# Reshaping a minibinder against a PepSY-like protein

The target was a putative beta-lactamase-inhibitor-like PepSY-like domain-containing protein from Flavobacteriales.

Target sequence: MKKIILGTGLFSLFAFTTVSCNNDDDTNTTQTVELNTLPTEGKNFVTTYFSGTEIARIEKHSPAKVDGTMYEVDFVNRDEVDFDQNGTWLKVEAEGNRPIPTGFILPSIVSYVKMNYPSLEIHQIERKYDGFELELTNDLDLIFNSTGEFIRIQP

Starting minibinder sequence: QSLRDRTPAELEASFAENAELALAELRAREREIREAYRRSGGRDEAEFREQLRELRRPYIRSVRNLYELYRRRLGGSEVVDRVYAEFMEAV

A model of the two together, with the target as the first chain:
Amino acid sequence: MKKIILGTGLFSLFAFTTVSCNNDDDTNTTQTVELNTLPTEGKNFVTTYFSGTEIARIEKHSPAKVDGTMYEVDFVNRDEVDFDQNGTWLKVEAEGNRPIPTGFILPSIVSYVKMNYPSLEIHQIERKYDGFELELTNDLDLIFNSTGEFIRIQP
Amino acid sequence: QSLRDRTPAELEASFAENAELALAELRAREREIREAYRRSGGRDEAEFREQLRELRRPYIRSVRNLYELYRRRLGGSEVVDRVYAEFMEAV
């Protein structure tokens, strides 16, 4: 069992694979990793927008999940950020009904929510192939296109 | 928890909670505008009235949009209708 070194997490189960997988071939692995393992863009994102909380754990998926997620960052306050292999955020979610930071969100999206739902805040955002999906603090889901124009409320 | 997963009673309580939150925030922001107008000695009443109208519009829009959504998901609701009427009377 190999020692796991965590910037914010505690343990790991180990290195998985032996290179002598003469049979193979479960190639999907999940490892607890340190912040320095994140791509530079992901590290910068965490330090920029989540400096007010500490990292509890970072998991790396090899290969990435079907939605493109390679890194999942769990914070001590139970917020979560998912990144792709390049360190681009894919999902940002707060615990419970807390809002997420909005500085990385397209300004038109932030403005739309403020103008149309002034008593609500953005609880979650997810990057999709063709746009963004938001969840507001009352669980209302909003769909935006890739340029940040509002499309519809998710039924 | 998605709105879709909630019971009728939970949906009704959720709408009431959203309407109360909207009204409370609106009242707090109205108080700020009224205080600023009072500190100016009532210098520009037309601007003050316009500021109040502009402030109220998005709150009314928000609660109306939520009202229509919740009522549709419930197939109608006397509770939601009453809460909405009380909100509209309060603003």

All structures and binding changes described here were predicted by computation rather than measured.

## 1. Positions 6 and 59

With tyrosine in place of Arg6 and isoleucine in place of Tyr59, interaction with the target was predicted to be strongly disfavoured relative to the starting binder, the first parent. Arg6, in the binder's N-terminal loop, had formed a salt bridge with target Asp139, while Tyr59 in helix 2 had rested against target Pro118. Losing the positive charge or the aromatic ring could have mattered, but the new complex could not be placed reliably, and the two effects could not be separated. The parent was kept.

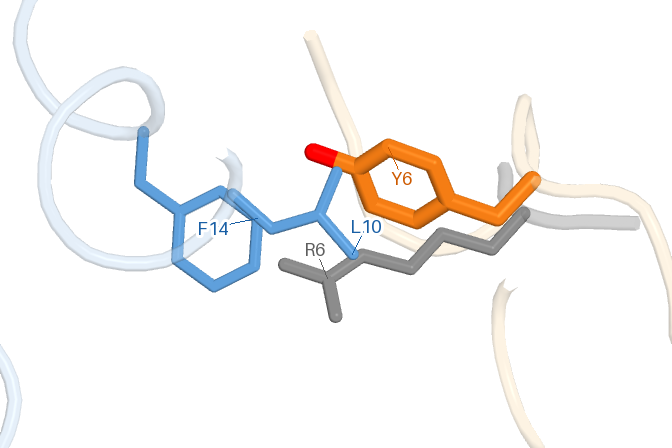
Tyrosine (orange) in place of Arg6 (gray), with the old binder laid onto the new pose and target Leu10 and Phe14 in blue. Only one of the repeated predictions is pictured each time, with dashes for its possible hydrogen bonds; a bond that most other predictions lack is treated as absent in the text.

## 2. Position 58

Leucine in place of Pro58 pushed predicted binding sharply downward. The proline, in helix 2, had lain against target Pro118. Leucine is larger and frees the backbone from proline's ring constraint, but no dependable binding arrangement emerged to show why it fared badly in this sequence. The substitution was dropped.

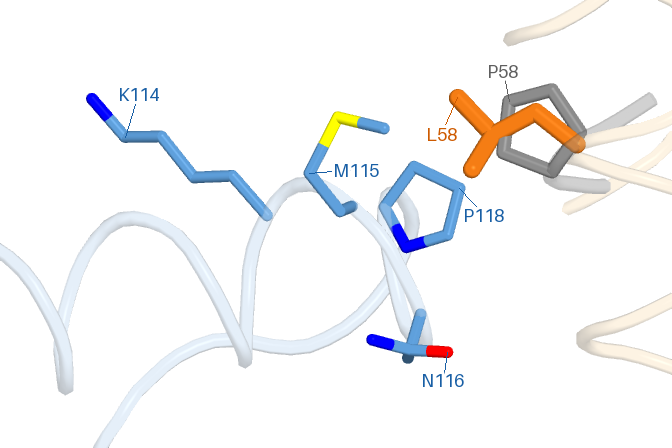
Leucine in place of Pro58, with target Lys114, Met115, Asn116 and Pro118.

## 3. Position 25

Glutamine in place of Glu25 likely favoured complex formation, according to the prediction. Both side chains reached from helix 1 to lie against target Ser119. Glutamine has nearly the same shape as glutamate but no charge, so it may have been easier to shield from water beside a neutral serine. This design became the parent.

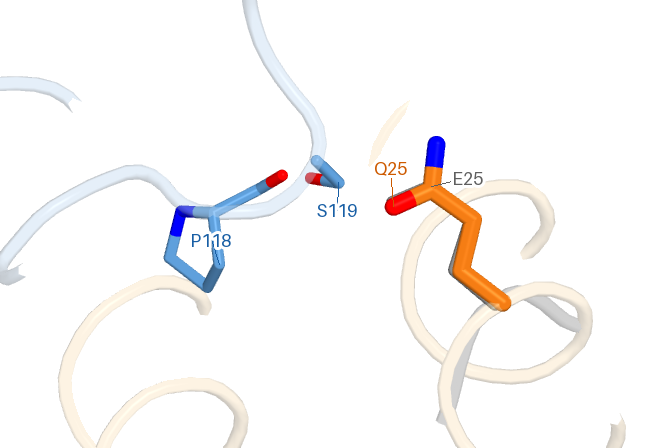
Glutamine in place of Glu25, with target Pro118 and Ser119.

## 4. Position 22

With serine in place of Ala22, the binder appeared to roughly match the parent in predicted binding. The alanine in helix 1 had only grazed target Ser119, whereas serine formed a hydrogen bond to it. Polar groups give up bonds to water when they pair, which may explain why the extra bond brought no clear gain. Alanine was retained.

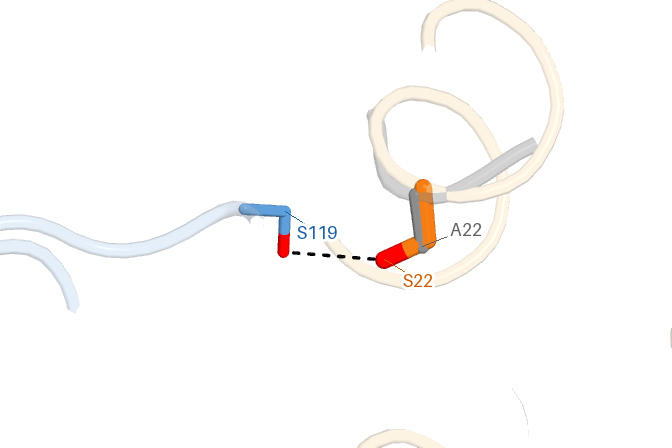
Serine in place of Ala22, with target Ser119.

## 5. Position 73

Alanine in place of Arg73, when introduced into the parent, shifted predicted binding unfavourably. The arginine in helix 2 had brushed Gln154 and Pro155 at the target's C-terminus, while alanine made no lasting contact. Binder Leu3 also lost its packing against target Asp139, suggesting that a long side chain at position 73 helped seat the binder as a whole. The parent stayed unchanged.

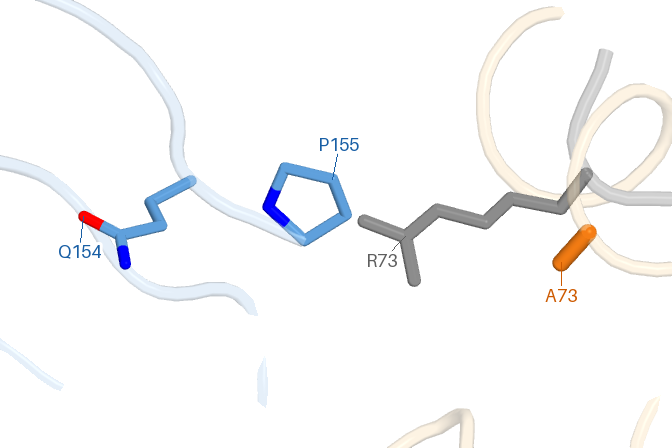
Alanine in place of Arg73, with target Gln154 and Pro155.

## 6. Positions 1 and 3

In the design with histidine in place of Gln1 and glutamine in place of Leu3, interaction was predicted to be disfavoured. In the parent's N-terminal loop, Gln1 had skimmed target Asp139, and Leu3 had nestled against target Asp139 and Leu140. Neither replacement held a steady contact. Trading a hydrophobic leucine for a polar amide seemed the likelier cause, although neither substitution was tested alone. Both were discarded.

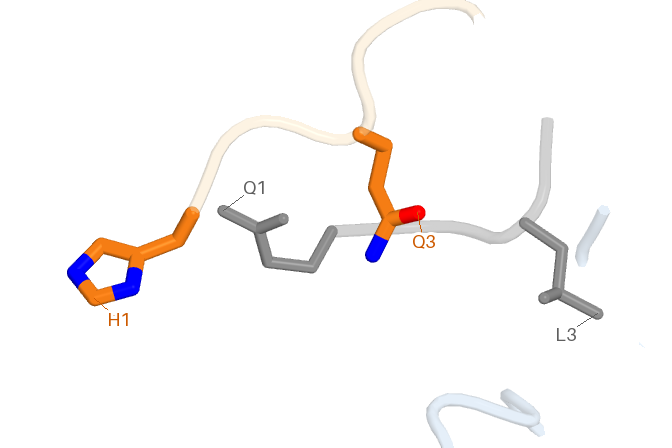
Glutamine in place of Leu3 and histidine in place of Gln1, with the old binder laid onto the new pose and no target residue close enough to draw.

## 7. Position 66

Basically, valine in place of Leu66 pushed computed binding downward. The leucine in helix 2 had lightly touched target Tyr117, Asn138 and Leu140, but valine reached only Asn138.

The binder also shifted. Its Asn65 settled against target Tyr117, its Ile69-equivalent position, then leucine, met target Leu140, and its Tyr70 bonded to the backbone of target Asn138, while its Arg61 lost a hydrogen bond to the backbone of target Met115. New contacts thus did not guarantee improvement. Valine, shorter and branched close to the backbone, may have suited this helical site less well, and it was not kept.

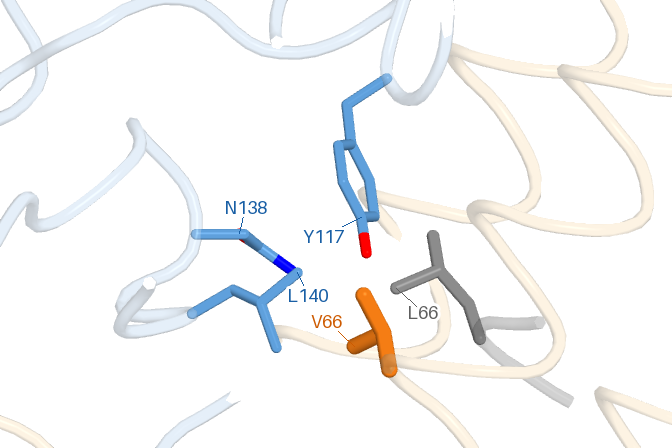
Valine in place of Leu66, with target Tyr117, Asn138 and Leu140.

## 8. Positions 50 and 58

Arginine in place of Glu50, together with glutamate in place of Pro58, was predicted to disfavour complex formation severely. Both sites lay in helix 2, where Glu50 had made no lasting target contact and Pro58 had leaned on target Pro118. A charge beside that nonpolar ring was a plausible liability, but the modelled complex was too uncertain to confirm this or to clear the other substitution. Neither was carried forward.

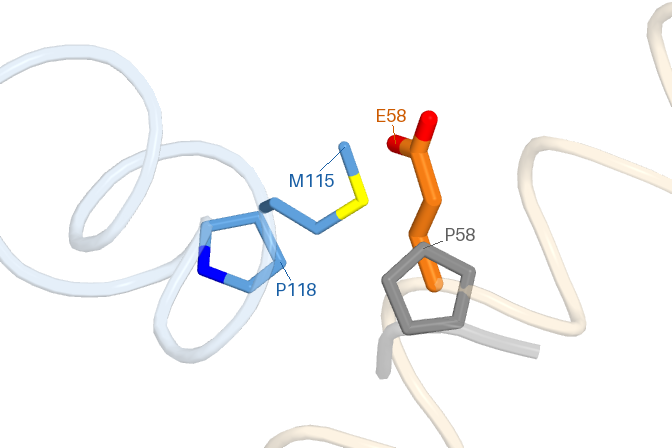
Glutamate in place of Pro58, with target Met115 and Pro118.

## 9. Position 6

With lysine in place of Arg6, the binder was predicted to outbind the parent. Lysine preserved the loop's salt bridge to target Asp139 and also packed against that residue. Nearby, binder Ser2 gained a hydrogen bond to target Asp141. The slimmer positive group may have let the loop settle closer to this acidic strand. The design became the new parent.

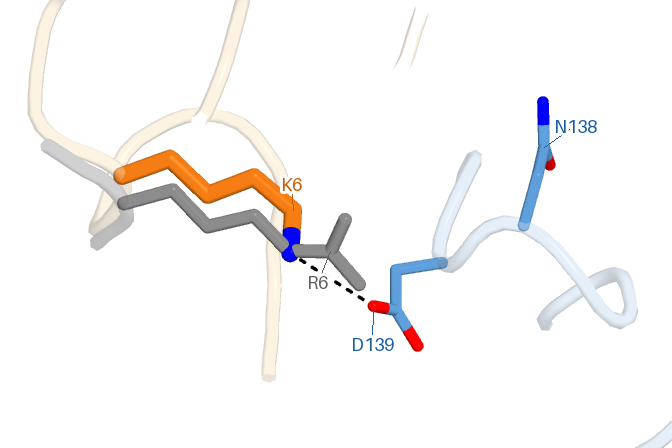
Lysine in place of Arg6, with target Asn138 and Asp139.

## 10. Positions 1 and 2

Arginine in place of Gln1 and histidine in place of Ser2, when added to the parent, shifted modelled binding favourably. At the tip of the binder's loop, Arg1 only grazed target Glu135 and Asp139, as glutamine had. His2 kept the hydrogen bond to target Asp141 and added packing against it. Either the broader histidine or the extra positive charge near acidic residues could have helped. Both were carried forward.

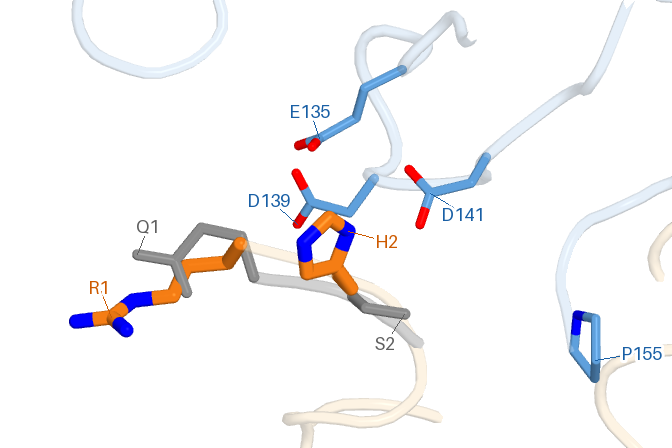
Histidine in place of Ser2 and arginine in place of Gln1, with target Glu135, Asp139, Asp141 and Pro155.

## 11. Positions 58 and 69

With leucine in place of Pro58 and isoleucine in place of Leu69, interaction was predicted to be favoured. In this parent, binder Pro58 had made only glancing contact with target Met115 and Pro118, and leucine now packed against both. Further along helix 2, Ile69 pressed on target Leu140 and Ile153, where leucine had merely brushed Leu140. Binder Leu66 gained packing with target Leu120, although binder Arg73 lost a hydrogen bond to the backbone of target Gln154.

Fuller hydrophobic contact probably outweighed that loss, and both substitutions entered the parent. Leu58 had fared very poorly in design 2, so its effect apparently depended on Ile69, on the substitutions adopted in between, or on both.

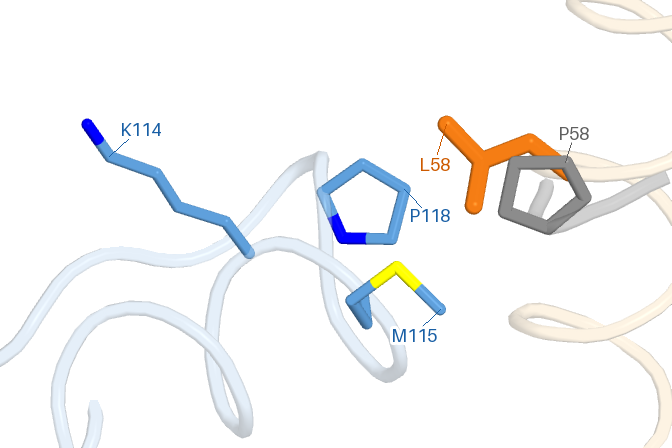
Leucine in place of Pro58, with target Lys114, Met115 and Pro118.

## 12. Positions 3 and 73

Aspartate in place of Leu3 and threonine in place of Arg73 drove predicted binding far downward. Binder Leu3 had packed against target Leu140 and shared a backbone-to-backbone hydrogen bond with target Asp139. Aspartate kept neither contact, and binder His2 lost its packing against target Asp141. In helix 2, Thr73 grazed target Pro155 but lacked arginine's light touch on target Gln154. Repulsion between the new aspartate and the acidic strand was a reasonable explanation, though threonine may have contributed. Both were dropped.

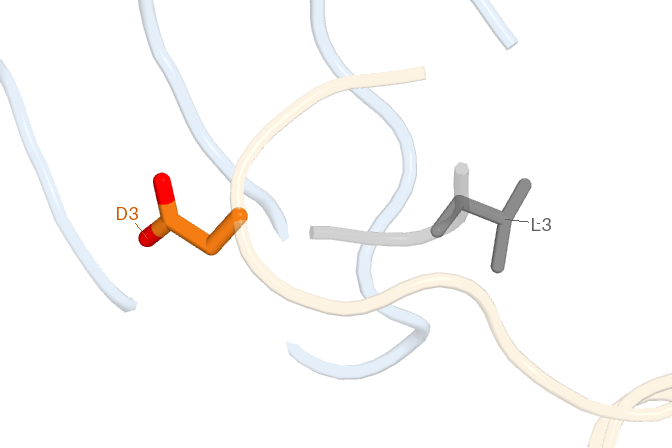
Aspartate in place of Leu3, with the old binder laid onto the new pose and no target residue near enough to draw.

## 13. Position 62

Glycine in place of Ser62 likely favoured complex formation, as modelled. The serine in helix 2 had bonded to the backbone of target Asn116 and rested on target Pro118, while glycine only skimmed them. However, binder Asn65 now bonded to that backbone, binder Tyr59 gained packing with target Ser119, and binder Ile69 met target Tyr117. Binder Leu21 lost its packing against Ser119.

Glycine usually destabilises a helix, but removing the side chain here may have made room for neighbours to fit better. This design became the parent.

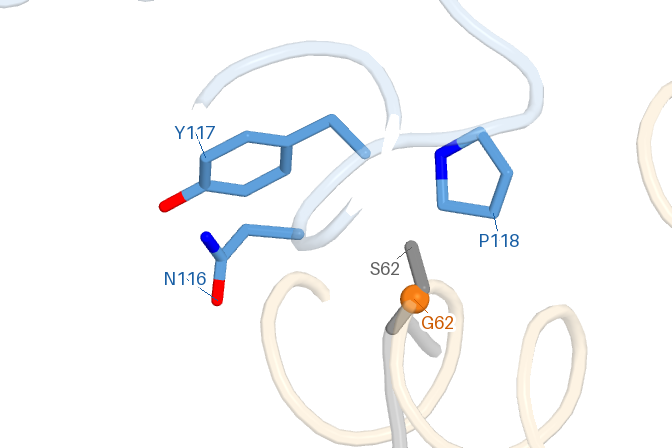
Glycine in place of Ser62, with target Asn116, Tyr117 and Pro118.

## 14. Positions 58 and 70

With tryptophan in place of Leu58 and serine in place of Tyr70, the binder was predicted to fall far short of the parent. In helix 2, Leu58 had covered target Met115 and Pro118, and Tyr70 had formed a hydrogen bond to target Asn138. Tryptophan may have been too bulky, or serine too short, but there was no trustworthy model of the complex to inspect. The parent was retained.

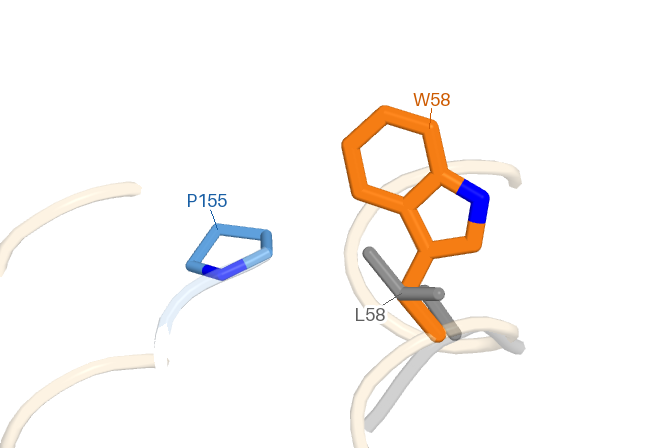
Tryptophan in place of Leu58, with the old binder laid onto the new pose and target Pro155 drawn.

## 15. Position 70

Glutamate in place of Tyr70, when introduced into the parent, shifted computed binding very unfavourably. The hydrogen bond from helix 2 to target Asn138 disappeared, and glutamate found no steady partner. The binder's loop suffered too: His2 lost its bond and packing with target Asp141, and Leu3 lost its backbone bond to target Asp139. A negative charge near these aspartates, along with the missing ring, may have loosened this whole region. Tyrosine stayed.

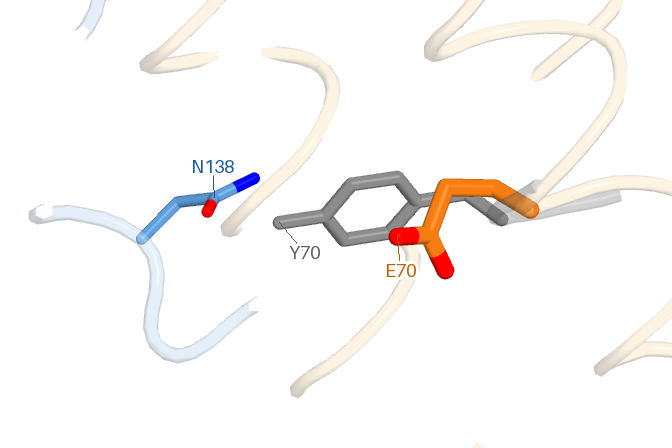
Glutamate in place of Tyr70, with target Asn138.

## 16. Position 73

With phenylalanine in place of Arg73, interaction was predicted to be essentially unaffected. In this parent, the helix 2 arginine had bonded to the backbone of target Gln154. Phenylalanine instead lay against target Pro155, as binder Arg4 now did too. Packing apparently compensated for the lost hydrogen bond, but without a clear gain the substitution was not adopted.

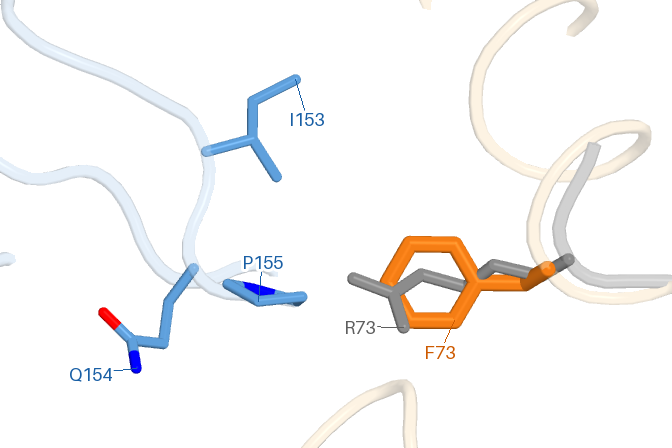
Phenylalanine in place of Arg73, with target Ile153, Gln154 and Pro155.

## The final design and what the target favoured

Design 13 was the best overall, with a confidently modelled interface and far better predicted binding than the start. Its accumulated substitutions were Arg1, His2, Lys6, Gln25, Leu58, Gly62 and Ile69.

Final sequence: RHLRDKTPAELEASFAENAELALAQLRAREREIREAYRRSGGRDEAEFREQLRELRRLYIRGVRNLYEIYRRRLGGSEVVDRVYAEFMEAV

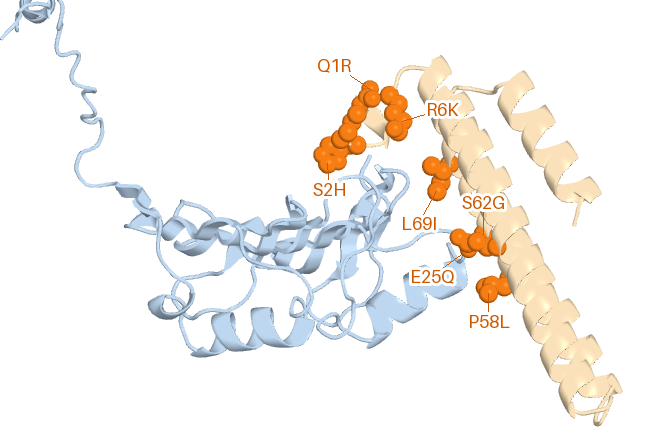
The whole final complex, with the target pale blue, the binder pale orange and the side chains that differ from the start as orange spheres.

The predictions favoured a positively charged binder loop along the target's acidic strand. Lys6 paired with target Asp139, Arg4 and His2 engaged target Asp141, and hydrophobic Leu3 covered target Leu140 while bonding to the strand's backbone.

Along binder helix 2, they favoured nonpolar packing: Leu58 on target Met115 and Pro118, Tyr59 on Pro118 and Ser119, Leu66 on Tyr117 and Leu120, and Ile69 on Tyr117, Leu140 and Ile153. Leu58 was favoured only in a later parent, together with Ile69. Minimal bulk suited binder position 62, and a neutral amide suited position 25, beside target Ser119. Hydrogen bonds completed the interface, from binder Arg61 and Asn65 to target Asn116 and from binder Tyr70 to target Asn138. Binder position 73 did best with a large side chain, either arginine or phenylalanine.

The predictions argued most directly against glutamate at binder position 70 and against shortening positions 66 or 73. Less directly, because the substitutions came in pairs, they warned against polar or acidic residues at position 3, glutamate or tryptophan at 58, and giving up the charge at 6 or the ring at 59.